The binder covered a mostly helical patch on a bacterial HTH merR-type domain-containing protein, where nonpolar side chains lay among arginines and lysines.

Target sequence: MAPEQEAEQLITIGEVARMLDVTTRTLRYWEEMGVIEASHRSEGGNRLYTPYMVRRMRFIIKLKELGLTIKEMQDLGAAYGDAKKTENMIPRLVEILDSHINKVDEKMANLASLRKDIVDYRHRMIEKFNFSKK

Starting minibinder, 66 residues: SDESAEELEKRAEKLKKELEELGNPEGVDEYAFVMVMVNLATSEESAKEFYRDLIEVLEAFLEKSQ

Backbone model:
Amino acid sequence: MAPEQEAEQLITIGEVARMLDVTTRTLRYWEEMGVIEASHRSEGGNRLYTPYMVRRMRFIIKLKELGLTIKEMQDLGAAYGDAKKTENMIPRLVEILDSHINKVDEKMANLASLRKDIVDYRHRMIEKFNFSKK
Amino acid sequence: SDESAEELEKRAEKLKKELEELGNPEGVDEYAFVMVMVNLATSEESAKEFYRDLIEVLEAFLEKSQ
Repeated sequence: MAPEQEAEQLITIGEVARMLDVTTRTLRYWEEMGVIEASHRSEGGNRLYTPYMVRRMRFIIKLKELGLTIKEMQDLGAAYGDAKKTENMIPRLVEILDSHINKVDEKMANLASLRKDIVDYRHRMIEKFNFSKK
Repeated sequence: SDESAEELEKRAEKLKKELEELGNPEGVDEYAFVMVMVNLATSEESAKEFYRDLIEVLEAFLEKSQ
């Protein structure tokens, strides 16, 4: 399998943290939460990762940037992990993204309403006090 | 020396096709996984990084399949 073929290129947790611009604490947390696979261990007990695992971590970072929760990332991992097939993850990912789009749409509508209220209030204050801004 | 994202995509697709012909489903799935990430890229530079990593991985799969 592809992961086993890449196990020979082990990368320390410190190097991975630097590569991905995250803390080693974050990487340990993701492993604890089951968001990423358990690390390999060096002779001295230090965590080691394969390039395959690093690619999964890059994906996790992108999902986090989109605002996905730990629970949502666990759900994606479960869909992927059962069959080890990317195609099985896609339907769940689309469902999650649709939910986030809906929440963003609600926030945009609320912000548009607030902007209108502020503009209206500003107008009334200018008219009430006959003020002109330079 | 510095290939475009479109050029890198074509190279990756060719490698993926070779893996399909050799019957290497793990390599083909890795292509699919990285393409999910490429579709999340917000810049050409980010997309190029994903494509370069993908090409290296697919070449490794091809080497082991031959």

At the start, the binder's second helix made most of the contacts, running from the target's Lys85 and Thr86 across to its Phe59, while the third helix reached target Arg55. All structures and shifts in binding described here came from computation, and none was measured.

The first variant put leucine in place of both Val28 and Ala32 in the binder's second helix. Val28 had no lasting target contact, and Ala32 rested on target Thr86. The pair was predicted to boost binding and became the running best. Leu28 stayed clear of the target, but Leu32 reached its Thr86, Glu87 and Ile90, and binder Val36 also met Ile90. The longer side chain probably filled space that alanine left open.

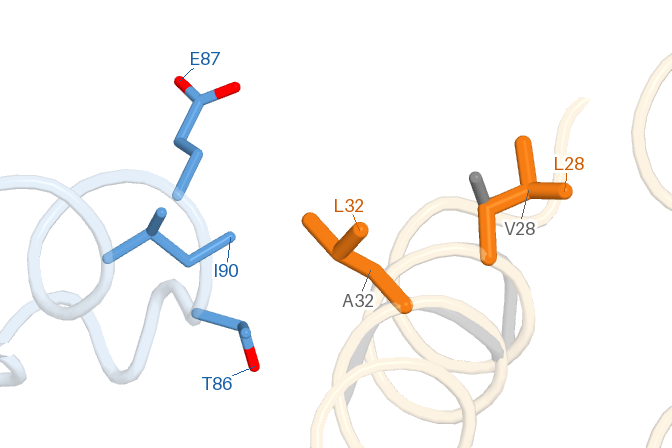
Leucine in place of Ala32 and Val28, with old side chains gray, new ones orange, and target Thr86, Glu87 and Ile90 blue. Here and below, any dashes link polar atoms that lie close in one sampled model; some don't hold up in repeat predictions, and the text doesn't count them.

The binder's third helix then took tyrosine in place of Glu49, tryptophan in place of Phe50 and arginine in place of Val57. Phe50 had leaned on target Arg58, which Glu49 grazed, and Val57 had brushed target Glu6 and Arg55. The predicted loss was large. No reliable pose emerged; crowding or added positive charge near the target's arginines could have been responsible.

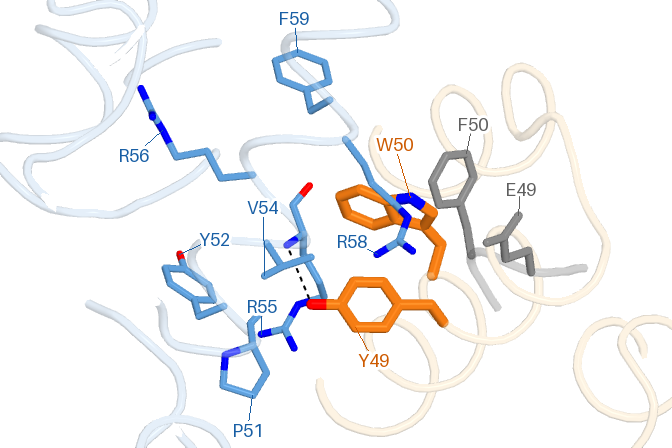
Tryptophan in place of Phe50 and tyrosine in place of Glu49, with target Arg55, Arg58 and Phe59.

Another variant combined tryptophan in place of both Glu30 and Phe33 with serine in place of the noncontacting Ala60. Glu30 had formed salt bridges with target Arg55 and Arg56, while Phe33 sat among those arginines and target Phe59, Thr86 and Met89. By the model, this variant was far less likely to bind. It could not be placed confidently, perhaps because the bulky rings removed charge pairing and overfilled a snug site.

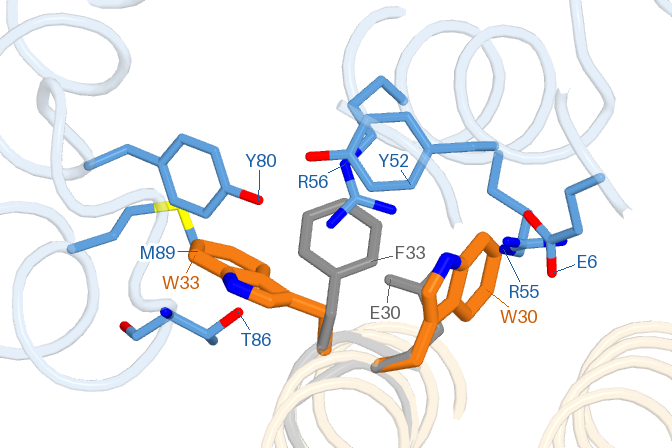
Tryptophan in place of Glu30 and Phe33, laid onto the earlier pose beside target Arg55, Arg56 and Met89.

Tyrosine in place of Met37, which lay against target Phe59, came with glutamate in place of Ser46, a third-helix residue without a steady partner. Together they were predicted to diminish binding sharply. With no dependable pose, contacts could not say which mutation was responsible.

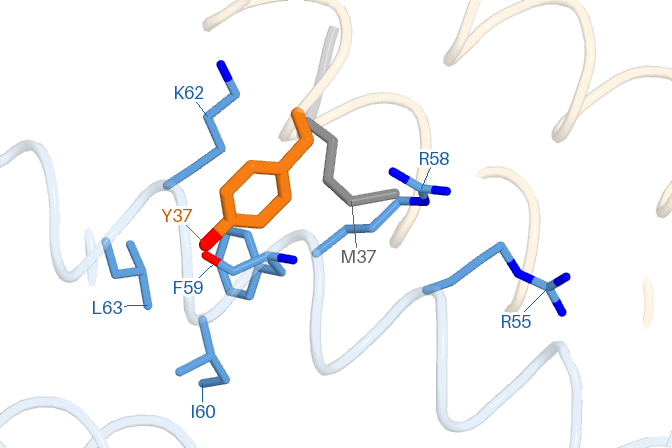
Tyrosine in place of Met37, laid onto the earlier pose near target Arg55, Arg58 and Phe59.

Glutamate in place of Ser46 was next paired with lysine in place of Met35, neither original residue having held the target. A large predicted gain made this the running best. Lys35 made no steady contact, but Glu46 formed a salt bridge with target Lys62, and binder Leu40 gained packing and a backbone hydrogen bond to that lysine. Securing Lys62 seemed the likeliest cause.

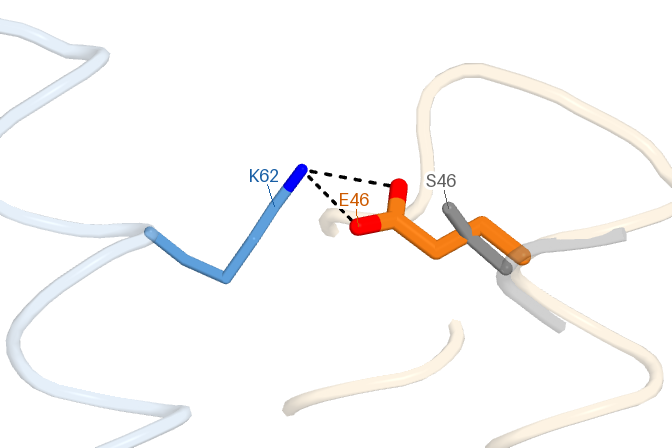
Glutamate in place of Ser46, with target Lys62.

A single mutation put lysine in place of Val57, which had rested against target Arg55. Binding was predicted to diminish greatly. The pose became uncertain, plausibly because a positive side chain was now next to the arginine.

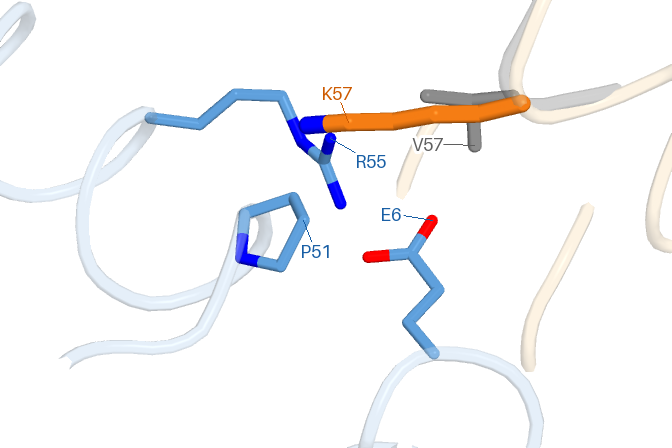
Lysine in place of Val57, laid onto the earlier pose beside target Glu6, Pro51 and Arg55.

Tyrosine in place of Met37 returned, now with alanine in place of Val57. The methionine had touched target Arg58 and Phe59, and the valine target Arg55. The result was a large predicted loss. Again there was no trustworthy pose, and the repeat suggested that tyrosine fitted poorly in these surroundings.

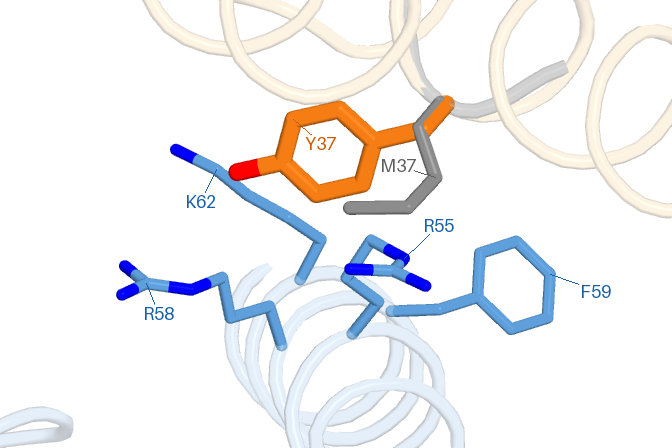
Tyrosine in place of Met37, with target Arg55, Arg58, Phe59 and Lys62.

Alanine in place of Val57 was then tried alone, shortening the side chain that met target Arg55. This variant was more likely to bind, by the model, and was carried forward. Ala57 only grazed the arginine, so contacts did not explain the gain. The result did point to tyrosine as the source of the preceding loss.

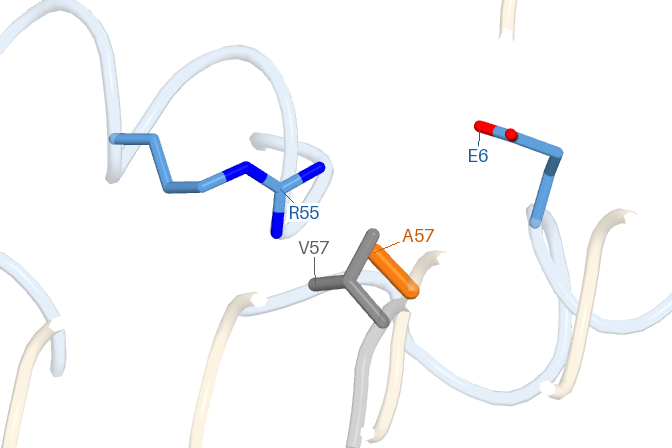
Alanine in place of Val57, with target Glu6 and Arg55.

Next came glutamine in place of Asp29 and glutamate in place of Ala41. Asp29 had nestled against target Lys85 and Thr86, hydrogen bonding to the threonine's backbone and side chain, while Ala41, in a loop, skimmed target Lys62. The predicted loss was severe. No pose was convincing; glutamine may have been too long to preserve aspartate's hydrogen bonds, though Glu41 could also have mattered.

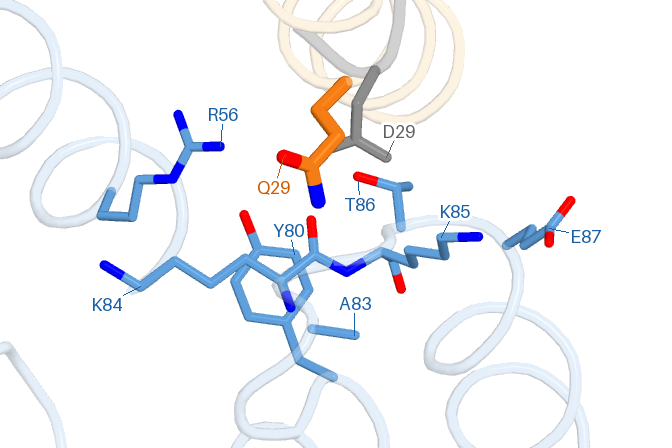
Glutamine in place of Asp29, laid onto the earlier pose near target Lys84, Lys85 and Thr86.

Proline in place of Ala5 altered a first-helix position with no regular target contact. Predicted binding was essentially unchanged, and the running best kept alanine. Proline made no contact either, and probably disturbed little so near the start of a helix.

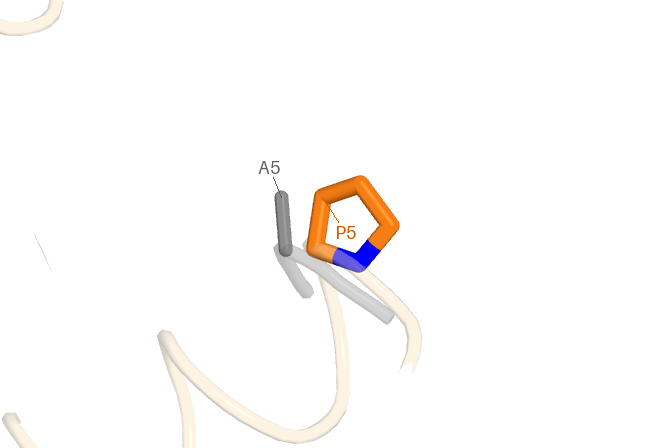
Proline in place of Ala5, with no target residue close enough to draw.

Tyrosine in place of Asp29, the hydrogen-bonding partner of target Thr86, was combined with leucine in place of Glu63, which lightly touched target Gln5. The model rated this variant much less likely to bind. Its placement was unresolved, but an aromatic ring seemed unlikely to reproduce the small acid's close polar fit.

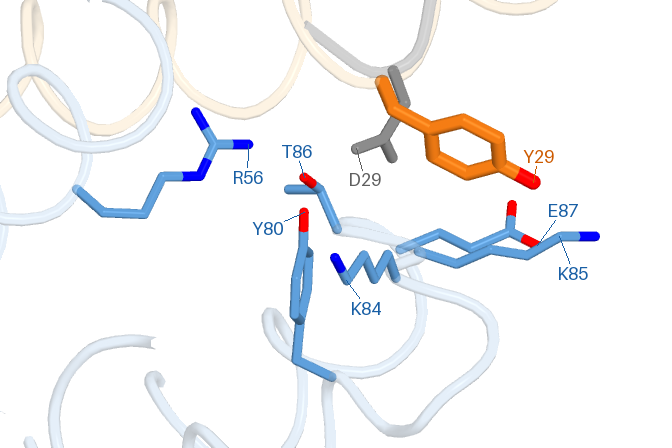
Tyrosine in place of Asp29, laid onto the earlier pose near target Tyr80, Lys85 and Thr86.

A further variant carried isoleucine in place of Ala5, valine in place of Ala57 and lysine in place of Glu63. Ala5 had been free of the target, while Ala57 and Glu63 brushed its Arg55 and Gln5, respectively. A predicted loss followed. Val57 pressed on Arg55 again, and the other two made no steady contact. This agreed with the earlier preference for alanine without isolating it.

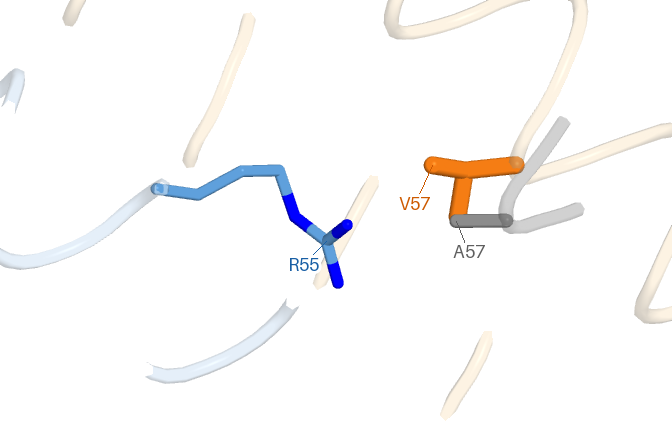
Valine in place of Ala57, with target Arg55.

The second helix then received lysine in place of Leu32 and leucine in place of Met37. Leu32 had covered target Thr86, Glu87 and Ile90, and Met37 target Arg58 and Phe59. Predicted binding stayed about level, so the running best stood. Leu37 kept methionine's partners, and Lys32 retained Thr86 and formed a salt bridge with Glu87, but both it and binder Val36 lost Ile90. The charge pair may have offset the lost nonpolar packing.

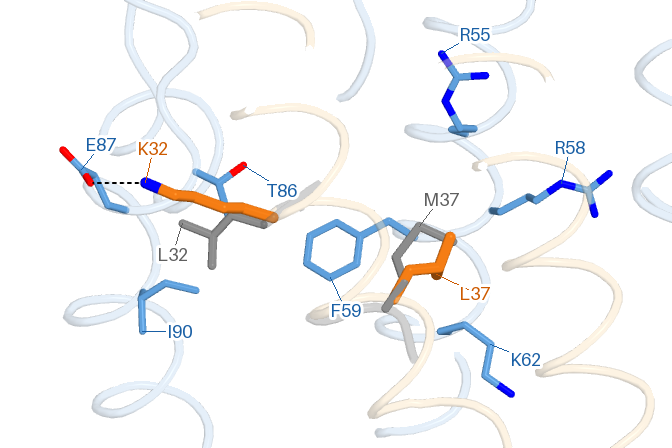
Lysine in place of Leu32 and leucine in place of Met37, with target Arg58, Phe59, Glu87 and Ile90.

Isoleucine in place of Leu40 accompanied glutamate in place of Ala41. Leu40 had lain on target Phe59 and Lys62, with a backbone hydrogen bond to the lysine, which Ala41 just reached. The pair was predicted to diminish binding heavily, and no clear pose remained. Isoleucine's branching might have distorted the helix end, although Glu41 had now appeared in two large losses.

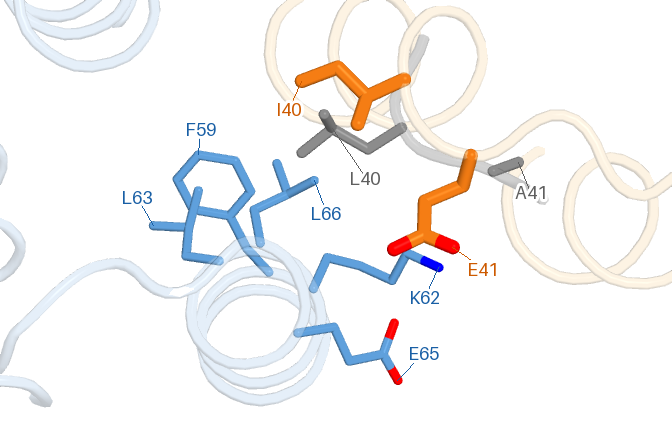
Isoleucine in place of Leu40 and glutamate in place of Ala41, laid onto the earlier pose near target Phe59, Lys62 and Leu66.

Phenylalanine in place of Leu32, which contacted target Thr86, Glu87 and Ile90, was tested with methionine in place of Glu63, a faint contact of target Gln5. By the model, binding became less likely. Phe32 kept leucine's partners, but binder Val36 lost Ile90 and Met63 had no stable partner. The ring may have propped the surfaces apart.

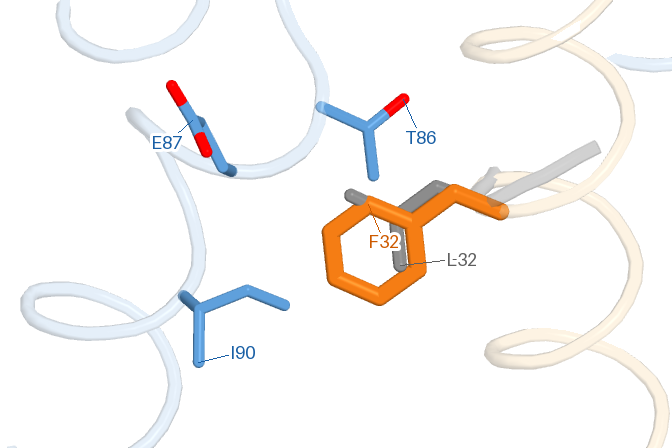
Phenylalanine in place of Leu32, with target Thr86, Glu87 and Ile90.

The same site took histidine in place of Leu32, alongside lysine in place of Asp53, which had made a salt bridge from the third helix to target Arg55. This brought a large predicted loss and no credible pose. Reversing the charge probably turned attraction into repulsion, and histidine may have suited target Ile90 poorly.

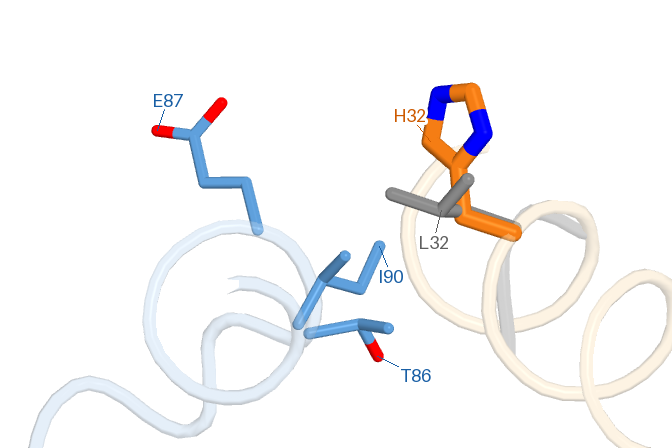
Histidine in place of Leu32, laid onto the earlier pose beside target Thr86, Glu87 and Ile90.

Another variant joined alanine in place of Gly27, tyrosine in place of Met37 and isoleucine in place of Phe50. Gly27 had no steady partner, Met37 touched target Arg58 and Phe59, and Phe50 by now leaned on target Lys62. The trio was predicted to boost binding and became the running best. Tyr37 spanned target Arg55, Arg58 and Phe59, binder Leu40 reached target Leu66, and neither Ala27 nor Ile50 held the target. Since tyrosine had twice fared badly with Phe50 present, removing that ring may have made room for it, though alanine could also have steadied the helix.

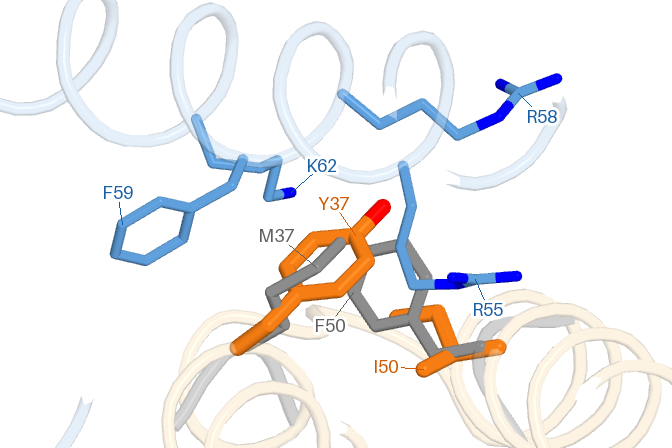
Tyrosine in place of Met37 and isoleucine in place of Phe50, with target Arg55, Arg58, Phe59 and Lys62.

Methionine in place of Leu28, glutamate in place of Tyr37 and aspartate in place of Glu46 followed. Leu28 had been off the interface, Tyr37 on target Arg55, Arg58 and Phe59, and Glu46 paired with target Lys62. The predicted loss was steep. Met28 stayed unengaged, Asp46 kept the salt bridge and Glu37 added one to Arg58, but Glu37 missed Arg55 and binder Leu40 lost its hydrogen bond. Burying a charge against Phe59 may have cost more than the new pairing returned.

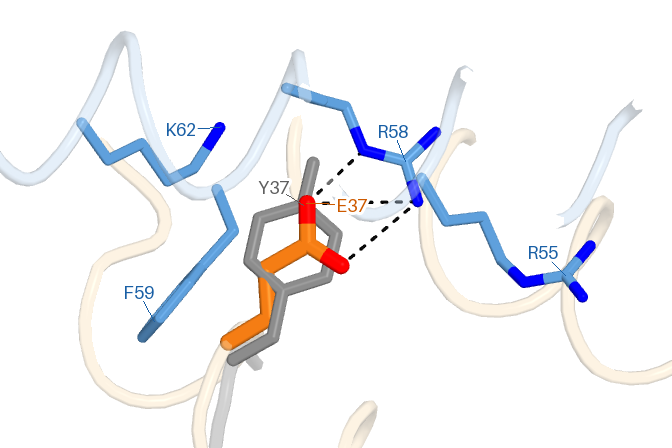
Glutamate in place of Tyr37, with target Arg55, Arg58, Phe59 and Lys62.

Alanine in place of Leu32 and methionine in place of Tyr37 restored two starting residues. The leucine had reached target Thr86, Glu87 and Ile90, and the tyrosine target Arg55, Arg58 and Phe59. The variant was less likely to bind, by the model. Ala32 kept only Thr86, Met37 missed Arg55, and binder Val36 and Leu40 lost target Ile90 and Leu66, respectively. Thinner packing apparently outweighed a new hydrogen bond from binder Asp29 to target Tyr80.

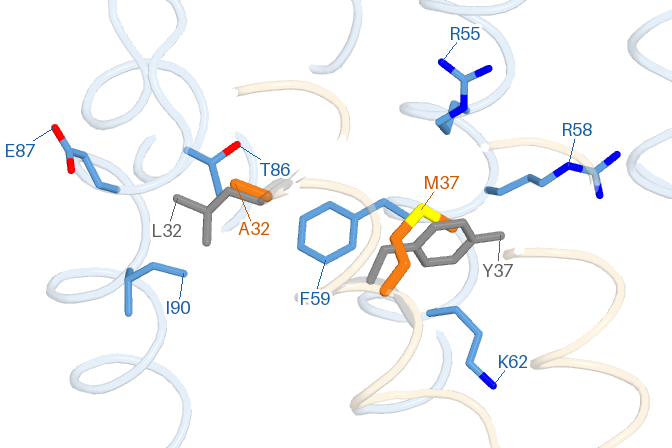
Alanine in place of Leu32 and methionine in place of Tyr37, with target Arg55, Phe59, Thr86 and Ile90.

The overall best carried Ala27, Leu28, Leu32, Lys35, Tyr37, Glu46, Ile50 and Ala57, with a confidently modelled interface and a large predicted gain over the start.

Its sequence: SDESAEELEKRAEKLKKELEELGNPEALDEYLFVKVYVNLATSEEEAKEIYRDLIEALEAFLEKSQ

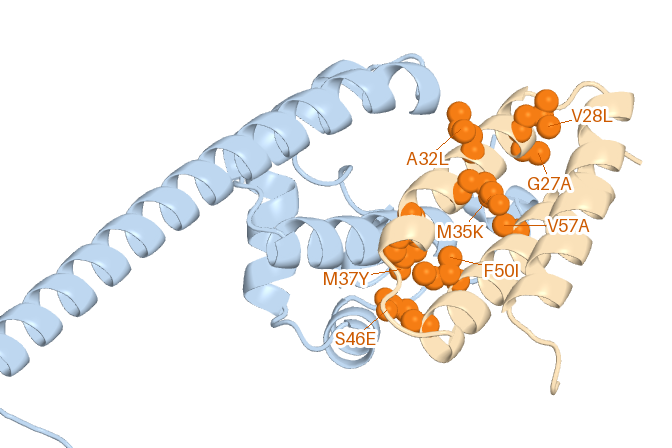
The whole final complex, with the target pale blue, the binder pale orange and side chains that differ from the start as orange spheres.

The predictions favored a binder with a largely nonpolar helical face, formed by Leu32, Phe33, Val36, Tyr37 and Leu40, laid across the target's Phe59, Leu66, Met89 and Ile90. Leucine suited binder position 32, where lysine also appeared tolerable. Tyrosine was favored at 37 only in the company of Ala27 and Ile50, and position 57 did best with a small alanine. Around this face, the favored design had acids: Asp29 hydrogen bonding to target Thr86, Glu30 pairing with target Arg55 and Arg56, Asp53 with target Arg55, and Glu46 with target Lys62.

The predictions argued against positive charge near target Arg55, most clearly at binder position 57. On the less certain evidence of combined mutations, they also disfavored replacing the binder's Asp29 or Leu40, tryptophan at 30 and 33, aromatic rings at 32, and glutamate at 37 or 41. Acids seemed best placed at the rim of this interface, with its center left to closely fitting, uncharged side chains.